The target was a DUF7344 domain-containing protein from Natronorubrum.

Target sequence: MGGTRITVDTIFELCRSRHRRLVLAKLSNRSRPMTVDELTAVLVEHERTQPSHSSSANESDRVALSLHHVHLPKLAAHDLIEYDRTDGYLEPTATFDRHESKITAVIDATESTFDTPRDCQ

Starting binder sequence: SKELEKILKEMKEVLKELSKYLPEDSPALKEFRRRAKKLKKNIGDEEEAKKFLKAMKVFLELLKEEENQ

Predicted structure:
């Protein structure tokens, strides 16, 4: 179960989603323990600050569902987090810690590439 | 402006270098090319072009470091 080697290209693909970038950035700040509820609140607040934000009554539920079913499983599949689906908890793995500087550099680069008004539509 | 034209030329060179490390159908290359094309059409957006050029250079350096390991 040792850490998996992860490439720059793989991290780039994980960072195509703004929500996955925010999750990875939050893990780098070592806010532990992490829950899906906490991440949902962070993501919803971040979306409210975006220039092209369009409010929705079910936004929080939609974000939580995408975390549970899309984003967190994808990060876990690449061994960057351990995700307890039943209790909604997650934490970074040794693989994440080993590659933290590469992950943060890719996050910064992808934010400059993907965070335009067009990408939020 | 002359500075924006210099930035756009440099973006083209960086994209050429990126293509040496990424597959032809790379989603990253596709996105970088799309953004560069949009910036070329939006005259006067010099500061955004500078930020984008810097980001591509960082990504290129990461790819180079990975290749050397």

All structures and outcomes below came from computational prediction, and none was measured in an experiment.

## Trial 1: E66I

The binder substitution E66I was predicted to destabilize the complex. In the parent sequence, E66 of the third helix lay against target T7 and V8, hydrogen-bonded to the V8 backbone and formed a salt bridge with target K102. Isoleucine can make neither polar interaction, which may explain why the variant could not be placed reliably.

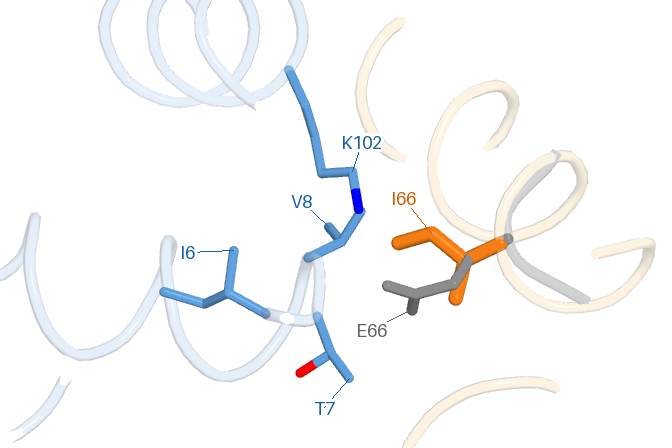
E66I, laid onto the parent pose near target I6, T7, V8 and K102, with the old side chain gray, the new one orange and target residues blue. Each close-up shows one of several predicted models, with close polar atoms joined by dashes; the text counts only contacts that most of the models share.

## Trial 2: P27K and A55L

Together, P27K and A55L left predicted stability about unchanged. In the binder's second helix, K27 only grazed target E13. In the third, L55 extended alanine's contact with target A109 to F12, T110, T113 and F114, and the pose shifted. The broader contact brought no net gain, so the pair was not kept.

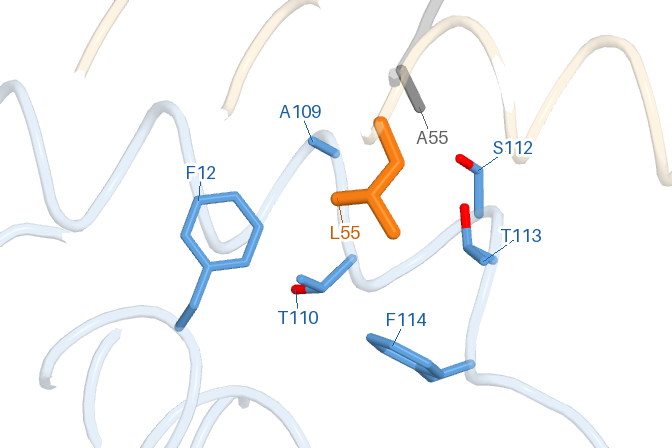
A55L beside target F12, A109, T110, T113 and F114.

## Trial 3: P27R, A55V, E66Y and Q69Y

This combination was predicted to destabilize the complex, and its binding mode was uncertain. Binder P27 and Q69 had been marginal contacts, while A55 had rested on target A109. Losing the E66 carboxylate was a plausible cause, given trial 1, but was not isolated.

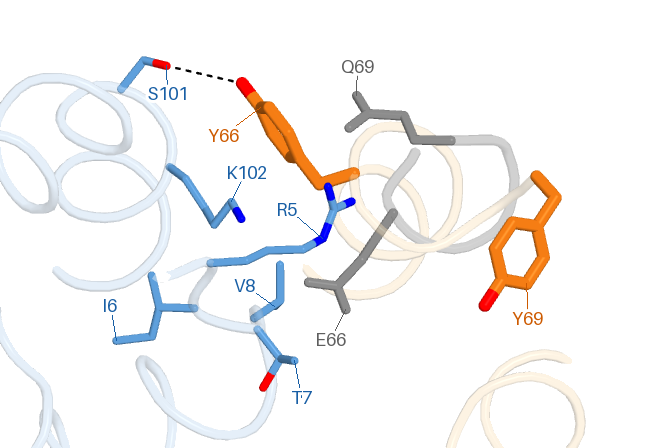
E66Y and Q69Y near target R5, T7, V8 and K102.

## Trial 4: R34S

R34S was predicted to be roughly neutral and was not retained. The arginine, in the binder's second helix, had only brushed target D119, and serine made no lasting contact, suggesting that this position contributed little.

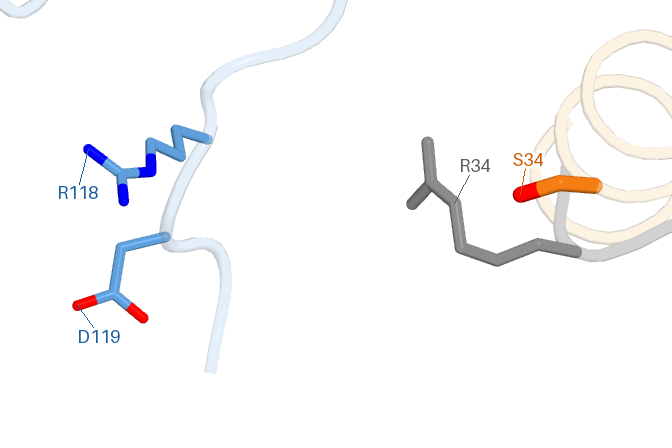
R34S near target R118 and D119.

## Trial 5: A28N, K38Q, A55M and L62V

The prediction for A28N, K38Q, A55M and L62V was a less stable complex, with no dependable pose. Binder A28 had lain against target F12, A55 against A109, and L62 against V8 and A105; K38 was peripheral. Reshaping several nonpolar contacts at once may have spoiled the fit.

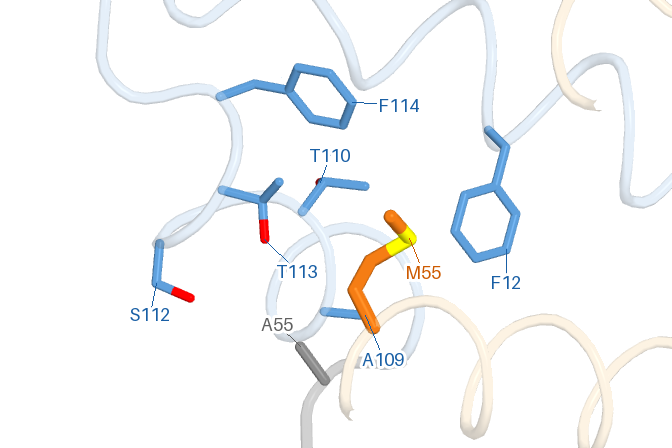
A55M near target F12, A109, T110 and T113.

## Trial 6: F59E

F59E was predicted to destabilize the complex severely. From the binder's third helix, F59 had covered target V8 and F12. Glutamate probably made a poor partner for this hydrophobic patch because burying a charge is costly, and no reliable arrangement emerged.

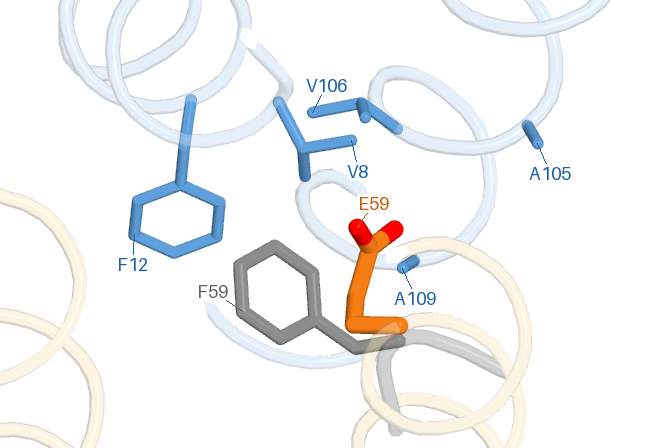
F59E near target V8, F12, A105, V106 and A109.

## Trial 7: R34A, F52Y, A55K and F59D

A large predicted destabilization followed R34A, F52Y, A55K and F59D, leaving the pose unresolved. Binder R34 and F52 had scarcely reached the target, but A55 and F59 had faced nonpolar target residues A109, V8 and F12. Charges there were the likely problem, although their separate effects were unknown.

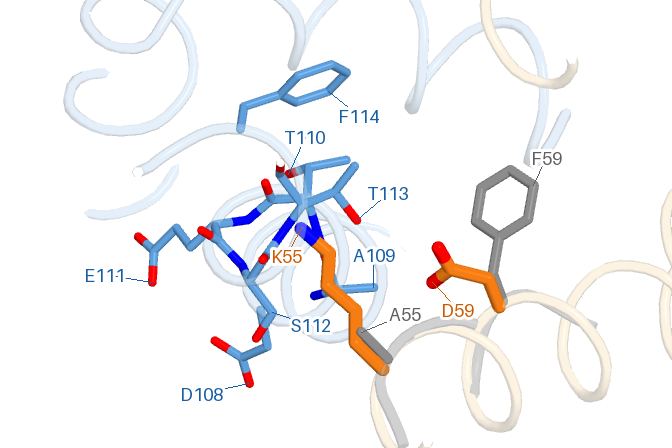
F59D and A55K, laid onto the parent pose, with target residues D108 through F114.

## Trial 8: F52V

F52V was predicted to stabilize the complex and entered the parent sequence. Phenylalanine in the binder's third helix had only skimmed target T113, whereas valine settled against it, perhaps because a compact side chain allowed a closer approach. The gain came even though binder E31 lost its salt bridge to target R16 and binder F32 drew away from target F12.

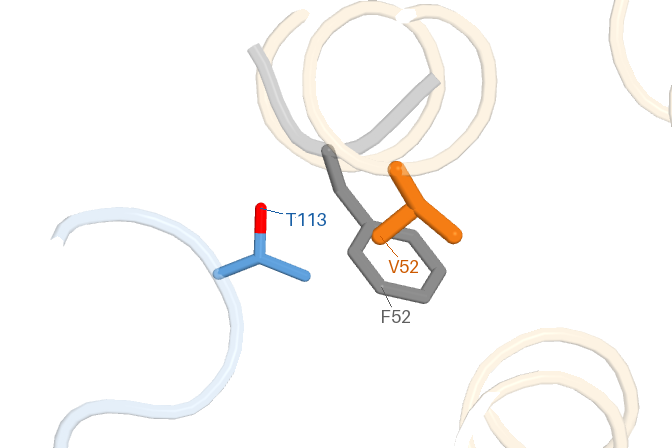
F52V beside target T113.

## Trial 9: E66D

Shortening binder E66 to aspartate was predicted to destabilize the complex. D66 kept the salt bridge to target K102 and engaged target R5, but lost the T7 contact and the hydrogen bond to the V8 backbone. Charge alone seemed insufficient without glutamate's reach.

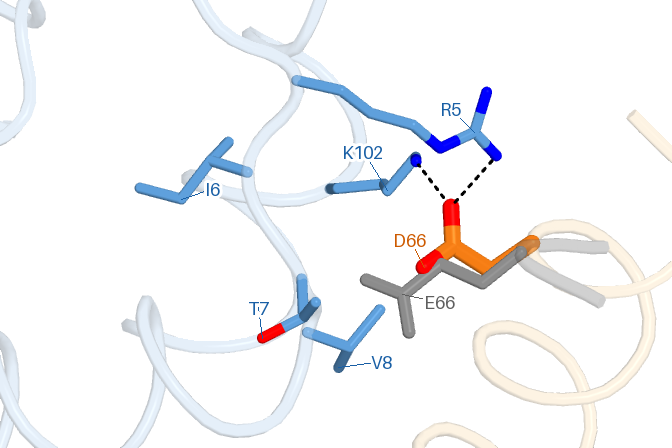
E66D among target R5, T7, V8 and K102.

## Trial 10: E31W

With E31W, the complex was predicted to become more stable, and the substitution was carried forward. Glutamate in the binder's second helix had lain against target F12 and F114; tryptophan met F12 and T113. Its broad ring plausibly covered F12 better, offsetting the loss of binder R35's hydrogen bond to the target T113 backbone.

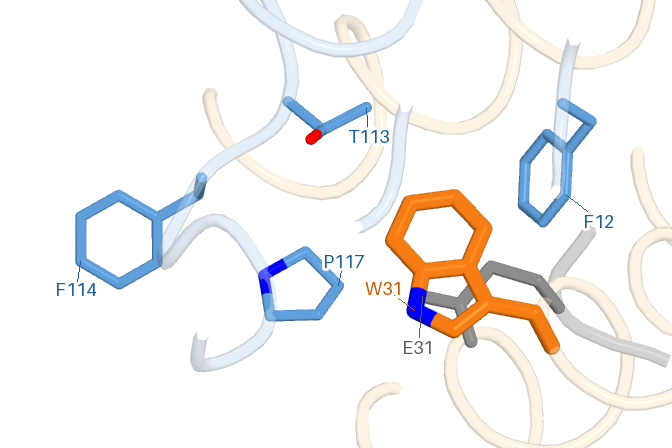
E31W near target F12, T113, F114 and P117.

## Trial 11: P27V and E66D

Pairing P27V with E66D was predicted to destabilize the complex. Binder V27 made firmer contact with target F12 and E13 than proline had. D66 still paired with target K102 but again lacked the hydrogen bond to the V8 backbone, making it the likelier liability.

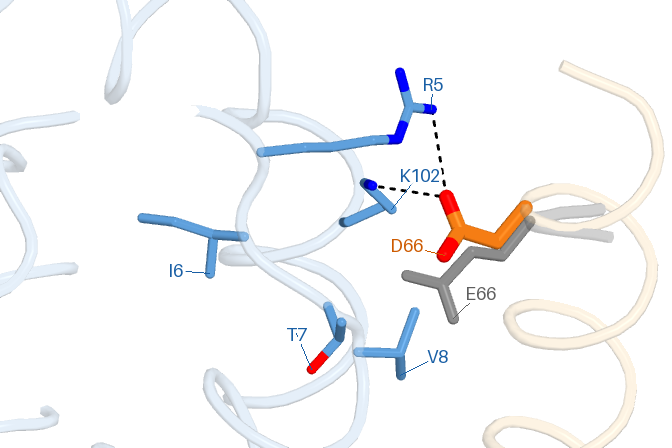
E66D near target R5, T7, V8 and K102.

## Trial 12: F32Y

F32Y was predicted to destabilize the complex sharply, and no trustworthy pose remained. Binder F32, in the second helix, had only grazed target F12, so that contact did not explain so large an effect. The added hydroxyl may have disturbed the binder's own packing.

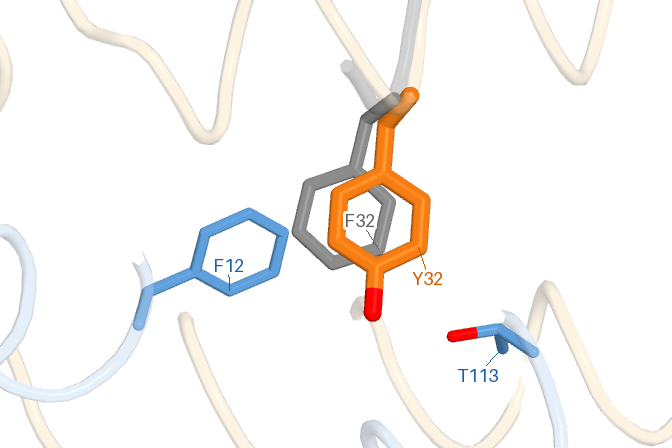
F32Y near target F12 and T113.

## Trial 13: S26R, P27F, V52I and F59W

S26R, P27F, V52I and F59W together gave a far less stable predicted complex, without a well-defined pose. The binder's loop residue S26 had hydrogen-bonded to target D9, and F59 had fitted against target V8, F12 and V106; P27 and V52 made only light contact. Every replacement was larger, so crowding was a possible cause.

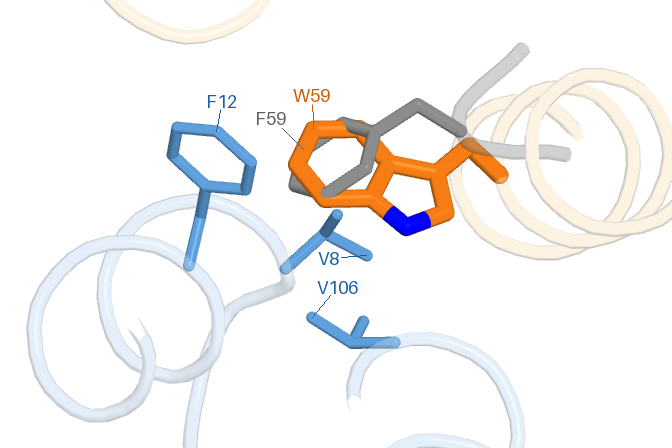
F59W near target V8, F12 and V106.

## Trial 14: P27V, W31D, F32L and K54H

The set P27V, W31D, F32L and K54H was predicted to stabilize the complex and formed the new parent sequence. Binder D31 exchanged tryptophan's contacts with target F12 and T113 for a salt bridge to R16, while V27 lay against target E13 and R16. Binder L32 and H54 lightly touched target F114 and A109, respectively. Engaging R16 may have outweighed binder A28's lost contacts with target D9 and F12, but no substitution could be credited alone.

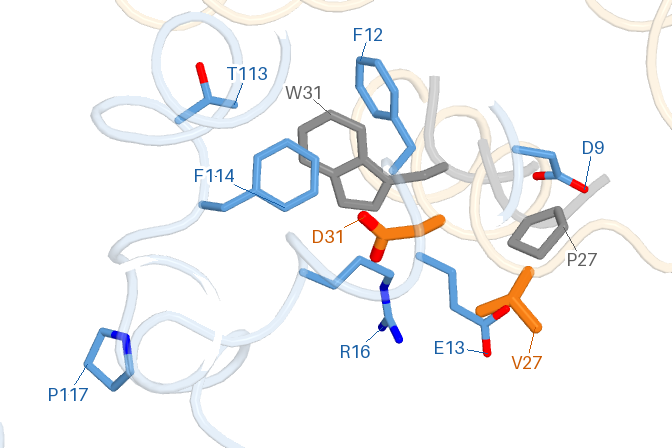
W31D and P27V near target D9, F12, E13 and R16.

## Trial 15: L22F

Predicted stability fell steeply with L22F. Leucine, in the loop before the binder's second helix, had rested against target D9, whereas phenylalanine made no persistent contact. Binder A28 regained target D9 and F12, but close contacts from V27 to target E13, D31 to R16 and V52 to T113 were lost. The ring may have reshaped the loop and shifted the binder.

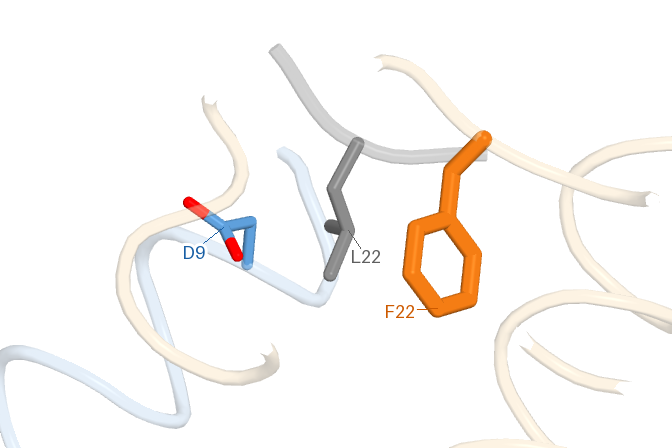
L22F near target D9.

## Trial 16: L22A, R35Y, K38H and V58A

These substitutions were jointly predicted to destabilize the complex. Binder Y35 preserved arginine's hydrogen bond to the target T113 backbone, and position 38 stayed clear of the target. However, L22A gave up target D9 and V58A loosened contact with target A109, so trimming these side chains may have cost more than contacts gained elsewhere repaid.

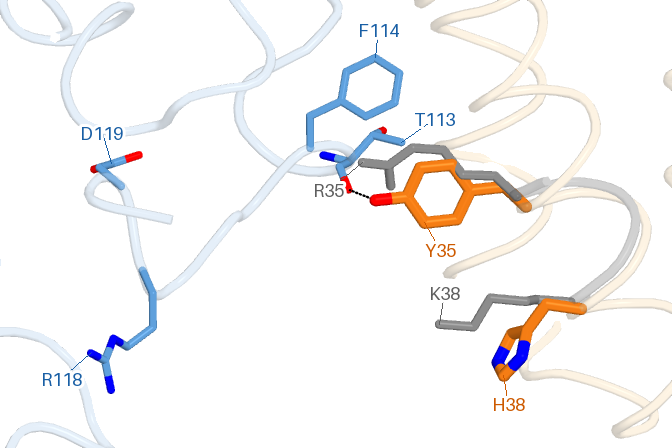
R35Y and K38H near target T113, F114, R118 and D119.

## Trial 17: E48K

E48K made little difference to predicted stability, and the parent sequence was retained. Neither side chain at this position in the binder's third helix contacted the target consistently, which probably explained why the charge reversal was tolerated.

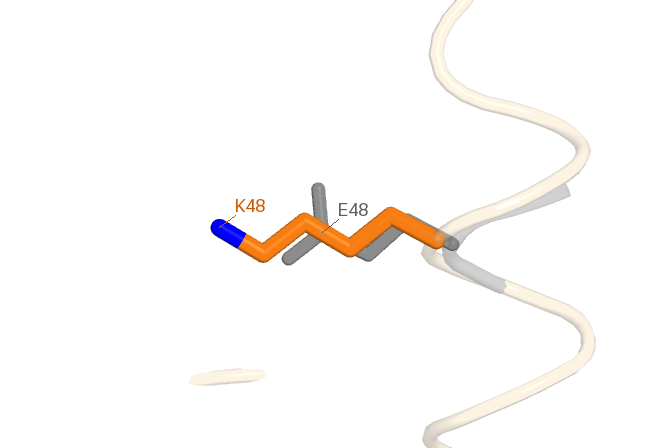
E48K, with no target residue close enough to be drawn.

## Trial 18: A55L and F59V

A55L with F59V was predicted to stabilize the complex, and both were kept. Binder L55 reached beyond target A109 to F12 and T110, while V59 retained F12 but released V8 and D9. Binder V27 and A28 also gained backbone hydrogen bonds to target D9. Since A55L had brought no gain alongside P27K, the smaller residue at 59 may have made room for leucine, although the parent sequence had also changed.

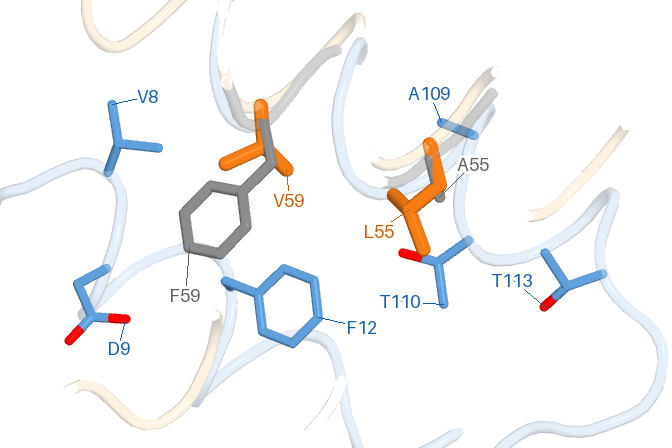
A55L and F59V near target V8, D9, F12, A109, T110 and T113.

## The final design

Trial 18 gave the best design overall, carrying P27V, E31D, F32L, F52V, K54H, A55L and F59V. Its interface was modelled with confidence, and the complex was predicted to be far more stable than the starting one.

Final binder sequence: SKELEKILKEMKEVLKELSKYLPEDSVALKDLRRRAKKLKKNIGDEEEAKKVLHLMKVVLELLKEEENQ

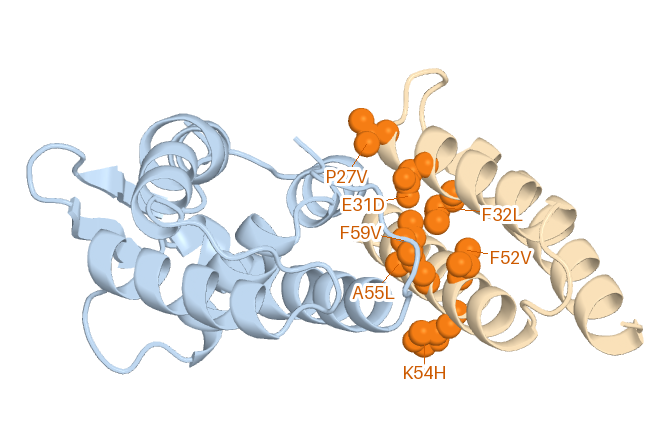
The final complex, with the target pale blue, the binder pale orange and side chains that differ from the start as orange spheres.

## What the target wants from a binder

The predictions favored a closely fitted nonpolar surface over target V8, F12 and A109. Binder A28, L32, L55 and V59 surrounded F12, L55 and V58 covered A109, and L62 and L63 met V8. Distribution of bulk seemed to matter, with leucine at 55 and valine at 59 favored as a pair, and valine preferred to phenylalanine at 52.

Polar contacts bordered this patch. Binder S26 and the backbone at 27 and 28 hydrogen-bonded to target D9, with L22 alongside, and binder R35 and K51 engaged target T113 and S112. Position 31 accepted either tryptophan against target F12 or, with accompanying substitutions, aspartate paired with target R16. At 66, the predictions favored glutamate, long enough to hydrogen-bond to the target V8 backbone.

They disfavored an acidic residue at binder position 59, tyrosine at 32, phenylalanine at 22, and a shorter or nonpolar side chain at 66.